The target, a DUF1488 domain-containing protein from Pseudoalteromonas: MNQSIIFVDRVEYDESTKRISFFAQVSGQLIRCFYLTNKSEKDAISDFESKKFDYEDIAESAIEDELYNDEGLIEVEELL

The starting binder, a 123-residue nanobody: EVQLVESGGGLVQAGGSLRLSCAASGFTVSSFLMGWYRQAPGKQRVVVASITRRGSLYYSNSVKGRFTISRDNAKNTVYLQMNSLKPEDTAVYYCAKLGFRPVGADDDDYAYWGQGTQVTVSS

Co-folded model of the target and the binder:
Amino acid sequence: MNQSIIFVDRVEYDESTKRISFFAQVSGQLIRCFYLTNKSEKDAISDFESKKFDYEDIAESAIEDELYNDEGLIEVEELL
Amino acid sequence: EVQLVESGGGLVQAGGSLRLSCAASGFTVSSFLMGWYRQAPGKQRVVVASITRRGSLYYSNSVKGRFTISRDNAKNTVYLQMNSLKPEDTAVYYCAKLGFRPVGADDDDYAYWGQGTQVTVSS
Repeated sequence: MNQSIIFVDRVEYDESTKRISFFAQVSGQLIRCFYLTNKSEKDAISDFESKKFDYEDIAESAIEDELYNDEGLIEVEELL
Repeated sequence: EVQLVESGGGLVQAGGSLRLSCAASGFTVSSFLMGWYRQAPGKQRVVVASITRRGSLYYSNSVKGRFTISRDNAKNTVYLQMNSLKPEDTAVYYCAKLGFRPVGADDDDYAYWGQGTQVTVSS
């Protein structure tokens, strides 16, 4: 459980799945954290950046509880 | 286990106020994203307010400026102060441990709901 969590400066939007994704490195493993959004790509990225620290805090809590799957994925809830 | 018990709902006239409480047991509310959902008759359950582990507050546009989410960590309780109530706010209100989940995990482990408390706002 003593893992350093480092969020990388990378955000991705996938229109086909409506996912916005951000990433953390945990002991050499890359974890993809995502949420679903109905926003356009431009608005989704802008909204994520404005709430980035809160999203990272939510993801950090989930990673500390080892809630990522074998593929290194976690779904989080979109913040309003 | 994890329990969320909502209280404080009732019948109130438009323009009035109510304070909802959500007493949690089985986990620490300050360690998670917590929130309030509501479900009006014939509609989907929607998030109206949330509070992050760090204390940031988020509100839907329909309640922003009128509702305030807060928590009391010593009582392990989350609150929703509802002011300037409108008939459109009539719904069952649910407290929730708002989720993150591993993909493919059992949904019951990561998002918990209480039984809800009815809020009815008369004109």

The site combines a helical face of the target (Asp54, Asp57, Ile58, Ser61, Ala62, Asp65), a loop bearing Leu67, and a strand and tail running from Leu73 to Leu80. It is acidic, with hydrophobic patches between the charges. The binder's CDR1 and CDR2 loops face the helix, while CDR3 follows the strand.

Numbering is sequential along each chain and follows no antibody scheme. The incumbent is the best design so far. All structures and binding changes here are computational predictions, not experimental observations.

## Round 1

The binder's Arg53, in CDR2, lies against target Asp57 and Ser61 and forms salt bridges with Asp57 and Glu64. Does predicted binding survive Arg53Lys intact?

Yes, and it improves, making this variant the incumbent. Lys53 only grazes Asp57, but binder Arg54 now pairs with that aspartate, and binder Thr52 gains a hydrogen bond to target Asp54. Binder Val103 loses its backbone bond to target Asn69. The shorter lysine may let its neighbours settle more favorably against the helix.

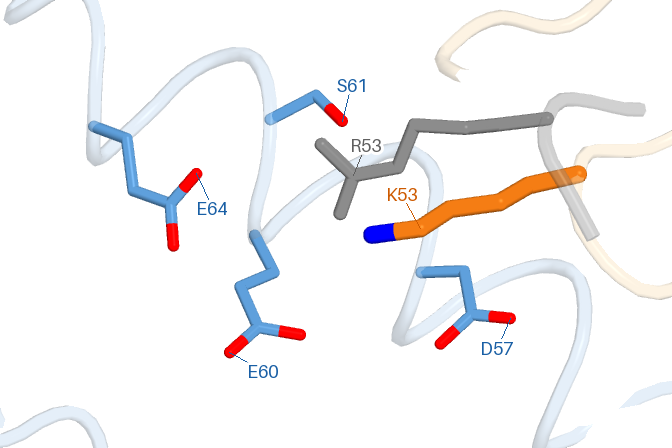
Arg53Lys, with the old side chain gray, the new one orange, and target Asp57, Glu60, Ser61 and Glu64 blue. Dashes in these pictures mark polar contacts in a single prediction; the text follows the consensus of the predictions, so the two can differ.

## Round 2

Binder Arg54 touches target Phe53 and Asp57, while binder Tyr58 hydrogen-bonds to Asp54 and rests on Lys51, Leu79 and Leu80. In CDR3, Val103 meets target Phe34 and Leu73, and Tyr110 covers target Leu67. Is Arg54Tyr + Tyr58Leu + Val103Tyr + Tyr110Lys predicted to be affinity-enhancing, affinity-reducing or affinity-neutral?

Strongly affinity-reducing, by prediction. No reliable bound arrangement emerges. Charged and hydrophobic contacts change together, so no single mutation can be blamed.

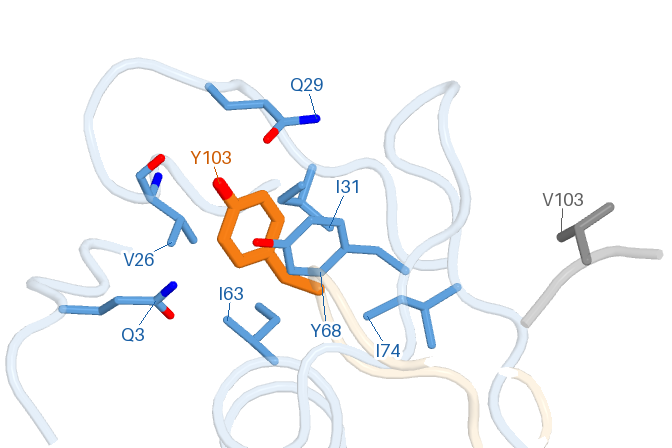
Val103Tyr laid onto the incumbent's pose, with target residues including Val26, Ile31, Tyr68 and Ile74.

## Round 3

Binder Thr52 and Arg54 hold target Asp54 and Asp57. In CDR3, Phe100 sits among target Ser61, Ala62, Leu67 and Val76, and Pro102 also touches Leu67. Weaker or stronger: the modelled binder with Thr52Tyr + Arg54Val + Phe100Tyr + Pro102Ile?

Much weaker in the model, which cannot place it with confidence. Crowding at position 52 and the lost charge at 54 are plausible contributors.

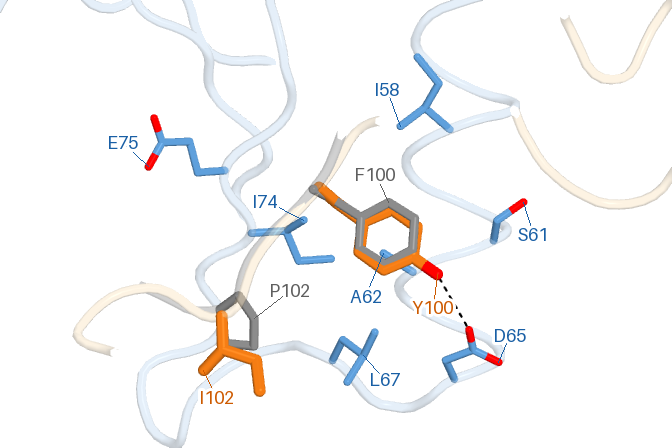
Phe100Tyr and Pro102Ile, with target residues including Ile58, Ala62, Asp65 and Leu67.

## Round 4

In CDR1, Phe32 has no steady partner and Leu33 touches target Ile58 and Leu79. Binder Thr52 bonds to target Asp54, and binder Val103 meets Phe34 and Leu73. Would Phe32Tyr + Leu33Pro + Thr52Asn + Val103Ile make a better or a worse binder?

A far worse one is predicted, with no dependable pose. Proline could distort the end of CDR1, and asparagine may fit poorly beside Asp54, but these effects are not separated here.

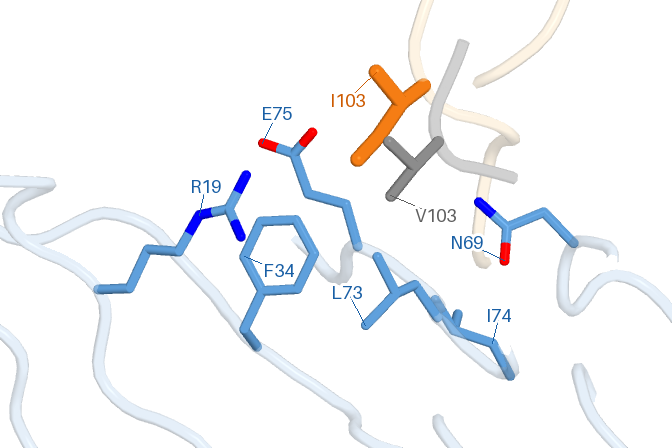
Val103Ile laid onto the incumbent's pose, near target Phe34, Asn69, Leu73 and Ile74.

## Round 5

Binder Phe100 lies between the target's helix and strand, touching Ser61, Ala62, Leu67 and Val76. Is Phe100Tyr alone an improvement over the incumbent?

No, predicted binding is on par, and the mutation is not kept. The ring retains its contacts and the hydroxyl bonds to target Asp65, perhaps just repaying the cost of shedding water. Tyrosine here is therefore unlikely to explain round 3 by itself.

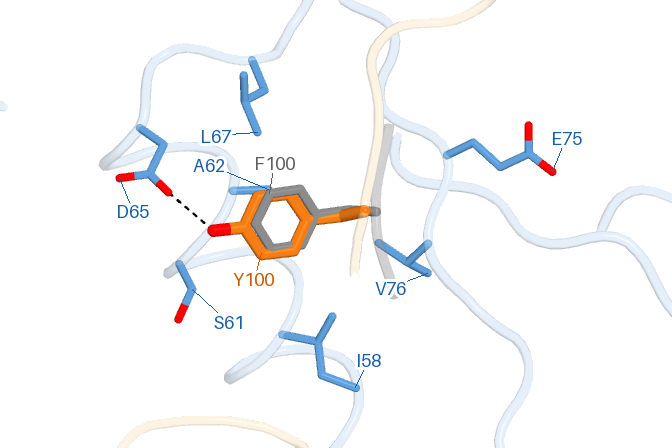
Phe100Tyr among target Ser61, Ala62, Asp65, Leu67 and Val76.

## Round 6

Tyr110, late in the binder's CDR3, leans on target Leu67. Does modelled binding come through Tyr110Ala intact?

No, it is predicted to weaken. Ala110 makes no lasting contact with the target, probably because a methyl group cannot reach the leucine that the ring covers.

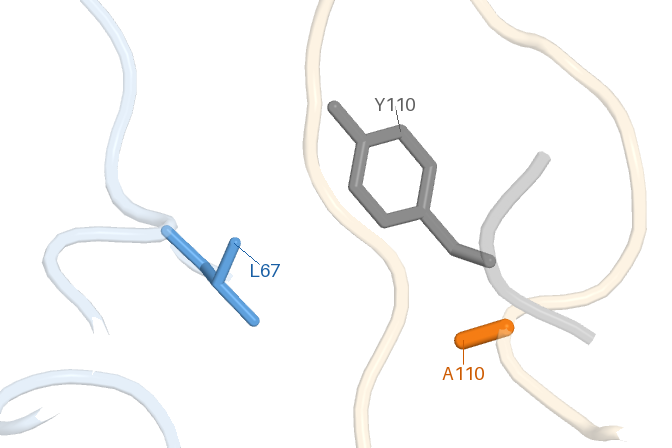
Tyr110Ala beside target Leu67.

## Round 7

Ser56, in CDR2, hydrogen-bonds to target Asp54. Should Ser56His be classed as enhancing, reducing or neutral for predicted affinity?

Neutral in the prediction, so serine stays. His56 keeps the bond and adds packing against Asp54, suggesting that this position has room for a larger polar group but gains little from it.

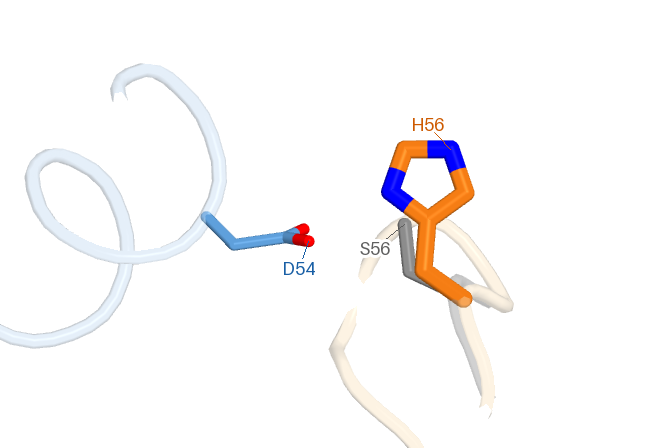
Ser56His beside target Asp54.

## Round 8

Binder Tyr58 contacts target Lys51, Asp54, Leu79 and Leu80, and its neighbour Tyr59 brushes Leu80. Binder Gly99 bonds backbone to backbone with target Glu77, and binder Tyr110 covers Leu67. Is binding expected to be weaker or stronger with Tyr58Leu + Tyr59Asn + Gly99Ser + Tyr110Thr?

Far weaker, as computed. Leu58 keeps the two target leucines but loses Lys51 and Asp54, while Asn59 still brushes Leu80. Ser99 and Thr110 lose steady contact, and binder Arg101 stops packing against target Glu75. These losses probably add up.

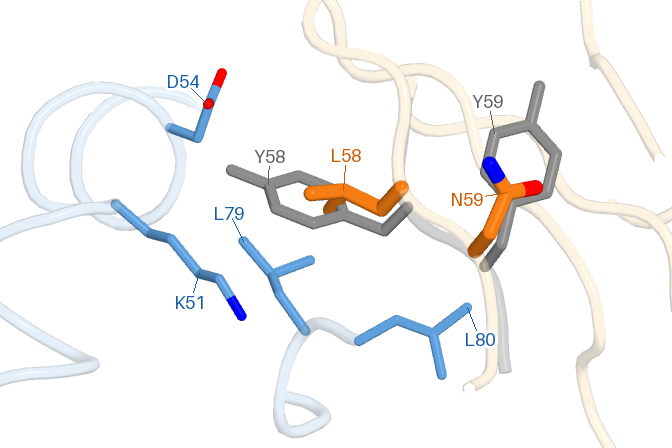
Tyr58Leu and Tyr59Asn, with target Lys51, Asp54, Leu79 and Leu80.

## Round 9

In CDR2, Ser50 skims target Leu79, Arg54 pairs with target Asp57, and Tyr58 bonds to target Asp54. Binder Phe100 fills the space by Ala62 and Val76. Does Ser50Trp + Arg54Thr + Tyr58Phe + Phe100Ser give a better or a worse binder?

A much worse binder is predicted, and its placement is uncertain. Removing a charge, a hydroxyl and a well-packed ring while adding bulk at position 50 probably disturbs too much of the interface.

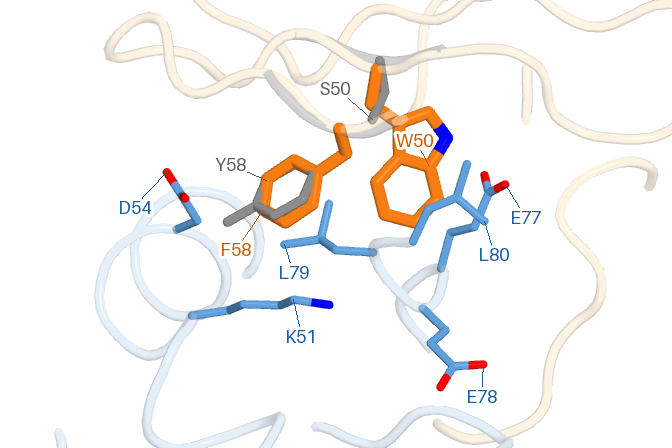
Tyr58Phe and Ser50Trp laid onto the incumbent's pose, near target Lys51, Asp54, Glu77 and Leu79.

## Round 10

Binder Thr52 and Arg54 engage target Asp54 and Asp57, while binder Phe100 and Val103 cover the patches around Val76 and Leu73. Does Thr52Asn + Arg54Gly + Phe100Tyr + Val103Ile improve on the incumbent?

No, it is a large predicted step backward, without a trustworthy pose. Phe100Tyr is neutral alone, so suspicion falls on the other three, especially the two that alter the aspartates' partners.

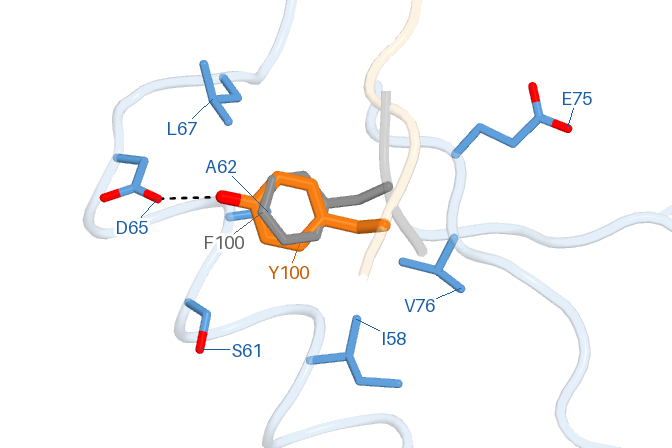
Phe100Tyr, with target residues including Ile58, Asp65, Leu67 and Val76.

## Round 11

Binder Leu57 has no steady target contact, Leu98 grazes target Glu77, and Phe100 sits between helix and strand. Binder Arg101 holds target Glu75 through packing, a backbone hydrogen bond and a salt bridge. Does predicted binding survive Leu57Glu + Leu98Ala + Phe100Tyr + Arg101His?

Yes, and it improves, so all four join Lys53 in the incumbent. Glu57 remains without a partner and Ala98 still grazes Glu77. Tyr100 adds target Ile58 and a hydrogen bond to Asp65. His101 gives up the salt bridge but keeps the packing and backbone bond.

Elsewhere, binder Phe32 and Val103 gain target Ser61 and Ile74 respectively, while binder Leu33 loses Leu79. CDR3 may be seated better overall, though no one mutation can claim the gain.

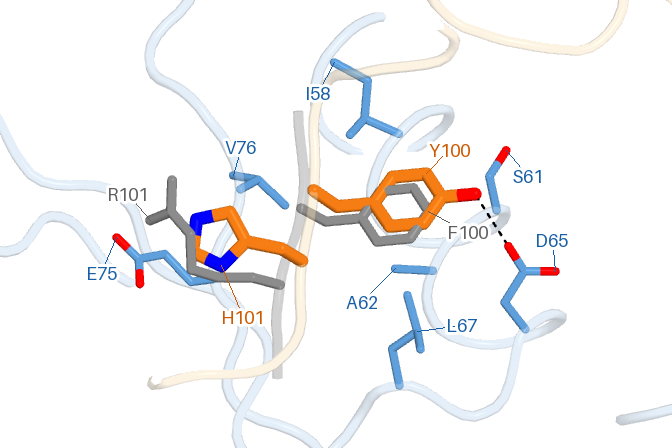
Phe100Tyr and Arg101His, with target residues including Ile58, Asp65, Glu75 and Val76.

## Round 12

Gly99, in CDR3, shares a backbone hydrogen bond with target Glu77. Does Gly99Lys raise predicted affinity, lower it or leave it unchanged?

It lowers predicted affinity, despite bringing a positive charge to an acidic site. Lys99 finds no steady partner. The binder's Phe32 and Val103 lose their new contacts and Tyr100 its bond to Asp65, although Leu33 regains target Leu79. Serine also loses the backbone bond in round 8, suggesting that this close approach leaves little room for a side chain.

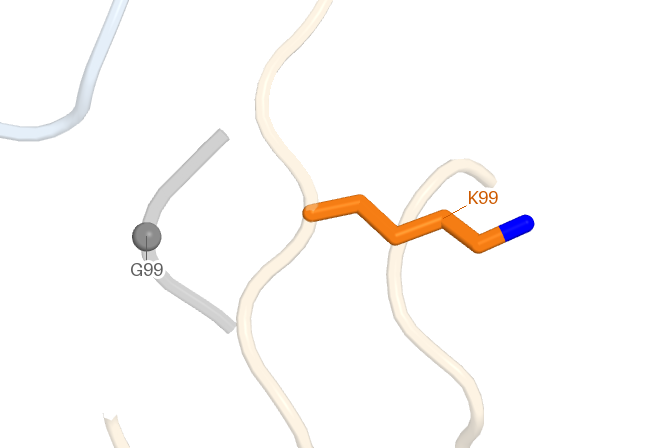
Gly99Lys, with the incumbent laid onto the variant's pose.

## Round 13

Thr52, in CDR2, nestles against target Asp54 and hydrogen-bonds to it. Weaker or stronger: the modelled binder with Thr52Asn?

Far weaker by prediction, with no convincing pose. Asparagine can also donate hydrogen bonds, so threonine's shape and shorter reach probably matter. This mutation could by itself account for rounds 4 and 10.

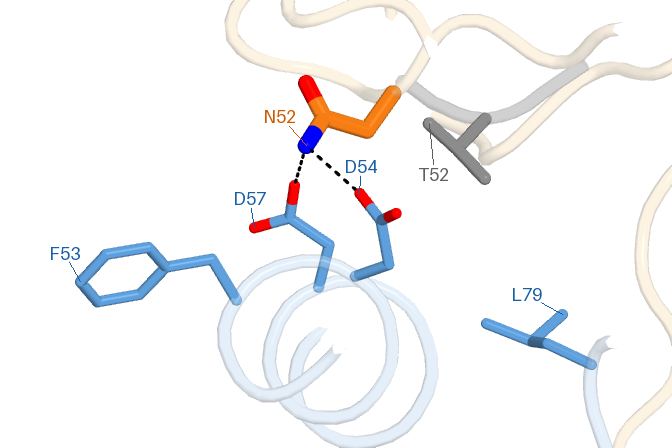
Thr52Asn, with target Phe53, Asp54, Asp57 and Leu79.

## Round 14

Binder Ser56 still bonds to target Asp54 in the present incumbent. On this background, does Ser56His make a better or a worse binder?

Neither: predicted binding stays comparable, and serine is retained. Histidine again bonds to and rests against Asp54, so the tolerance seen in round 7 carries over.

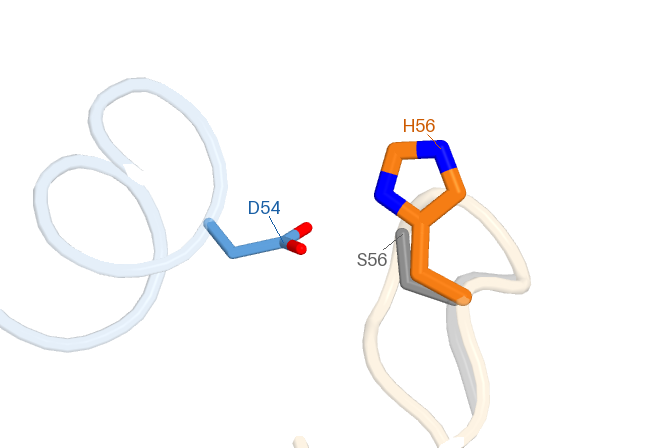
Ser56His next to target Asp54.

## Round 15

Binder Ser31 lightly touches target Ser61, and binder Pro102 rests on Leu67. In CDR2, Arg54 and Tyr58 engage target Asp57 and Asp54. Is Ser31Thr + Arg54Pro + Tyr58His + Pro102Ala an advance on the incumbent?

No, predicted binding falls sharply, and the model settles on no clear complex. Proline at 54 cannot form the salt bridge and may bend CDR2, although the other mutations could contribute.

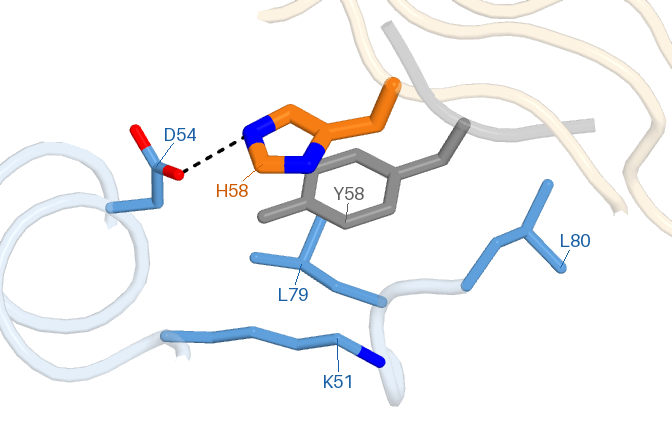
Tyr58His, with target Lys51, Asp54, Leu79 and Leu80.

## Round 16

Lys97, at the base of the binder's CDR3, has no steady contact with the target. Does predicted binding withstand Lys97Leu?

No, it weakens in the model. Leu97 has no steady partner either, so contacts do not explain the result. Lysine may support the loop's shape or attract the acidic target from a distance.

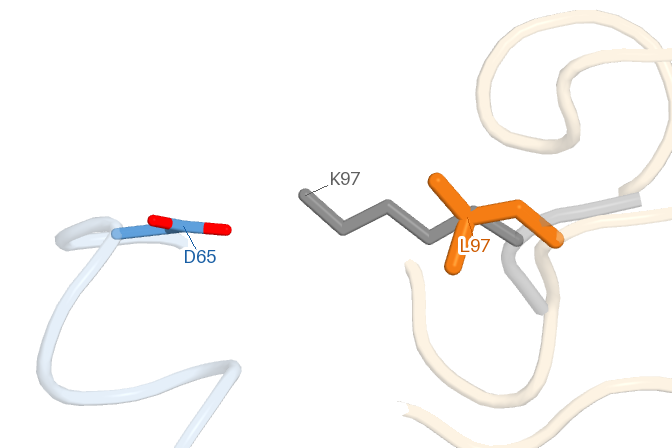
Lys97Leu, with target Asp65.

## Round 17

Binder Leu33 touches target Ile58, binder Tyr59 brushes Leu80, and both Pro102 and Tyr110 of CDR3 rest on target Leu67. Is Leu33Ile + Tyr59Met + Pro102Leu + Tyr110Trp expected to enhance, reduce or preserve affinity?

It greatly reduces computed affinity. Ile33 and Met59 keep the old contacts, but Leu102 shifts to target Tyr68 and Asn69, and Trp110 scarcely reaches Leu67. Uncovering that leucine is a likely cost, which an extra hydrogen bond from binder His101 to target Glu75 does not offset.

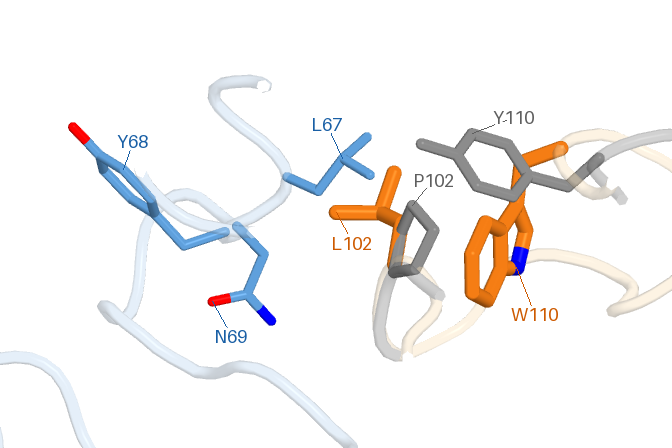
Pro102Leu and Tyr110Trp, with target Leu67, Tyr68 and Asn69.

## Round 18

Asp107 lies in a run of aspartates in the binder's CDR3 and has no steady target contact. Does Asp107Pro yield a better or a worse binder?

A far better binder is predicted, and it becomes the incumbent. Pro107 just grazes target Glu77, and binder Leu33 regains Leu79. These changes seem too small to explain the gain. Removing a negative charge near an acidic surface may ease repulsion, and proline may steady the loop.

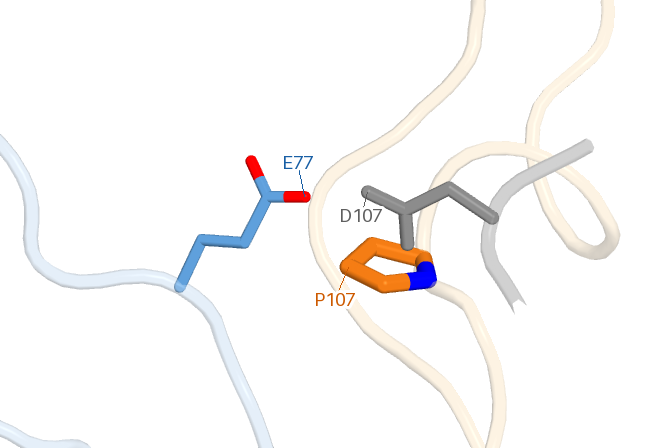
Asp107Pro beside target Glu77.

## Round 19

Binder Tyr58 rests on target Lys51, Leu79 and Leu80 and hydrogen-bonds to Asp54. Is Tyr58Trp an improvement over the incumbent?

No, it is a large step backward in predicted binding. Trp58 keeps the packing but loses the hydrogen bond, and binder Arg54 shifts its packing from target Asp57 to Asp54. A precisely placed hydroxyl appears important, consistent with the poor showing of the combinations carrying leucine, phenylalanine or histidine here.

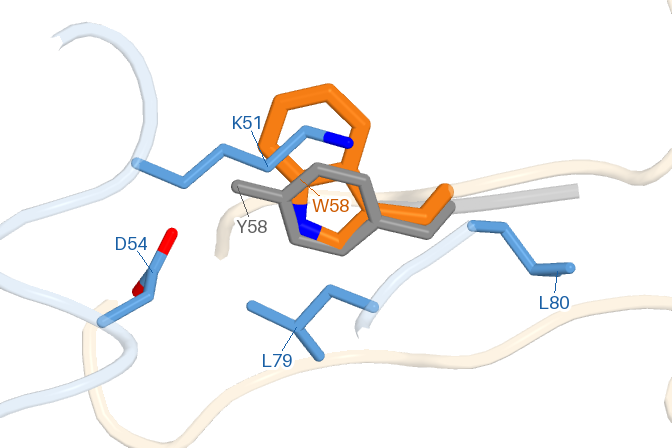
Tyr58Trp, with target Lys51, Asp54, Leu79 and Leu80.

## The resulting design

The best design is that of round 18, carrying Arg53Lys + Leu57Glu + Leu98Ala + Phe100Tyr + Arg101His + Asp107Pro. It is predicted to bind far better than the start, through a confidently modelled interface.

Its sequence: EVQLVESGGGLVQAGGSLRLSCAASGFTVSSFLMGWYRQAPGKQRVVVASITKRGSEYYSNSVKGRFTISRDNAKNTVYLQMNSLKPEDTAVYYCAKAGYHPVGADPDDYAYWGQGTQVTVSS

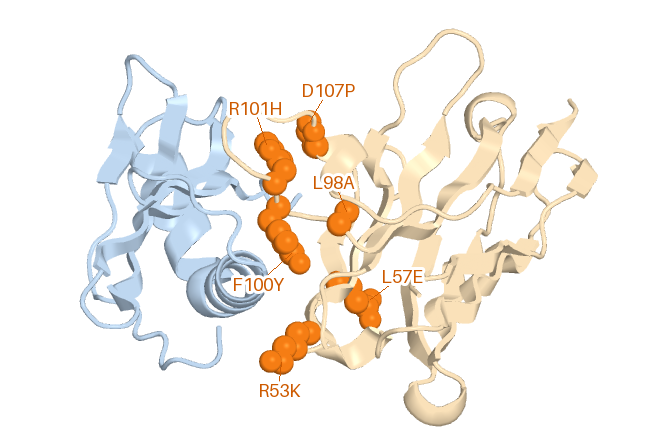
The whole final complex, with the target pale blue, the binder pale orange and the mutated side chains as orange spheres.

Against the target's helix, the predictions favor well-placed hydrogen-bond donors in CDR2. Binder Thr52 and Tyr58 both serve target Asp54 and tolerate even similar replacements poorly, whereas position 56 accepts serine or histidine. Lysine is preferred to arginine at 53. Binder Arg54 supplies the charge opposite target Asp57 and looks worth keeping, though it is never changed alone.

In CDR3, they favor glycine at 99 and backbone pairing from positions 99 and 101 to target Glu77 and Glu75. Position 100 suits an aromatic ring, either phenylalanine or tyrosine. Binder Pro102 and Tyr110 cover target Leu67, while binder Leu33 and Val103 provide further hydrophobic packing.

Outside the main contacts, the predictions favor keeping binder Lys97 and replacing Asp107 with proline, though charge is no universal guide, since the best design also gains Glu57. They argue against a side chain at 99, uncovering target Leu67, or replacing several of the binder's anchoring residues at once.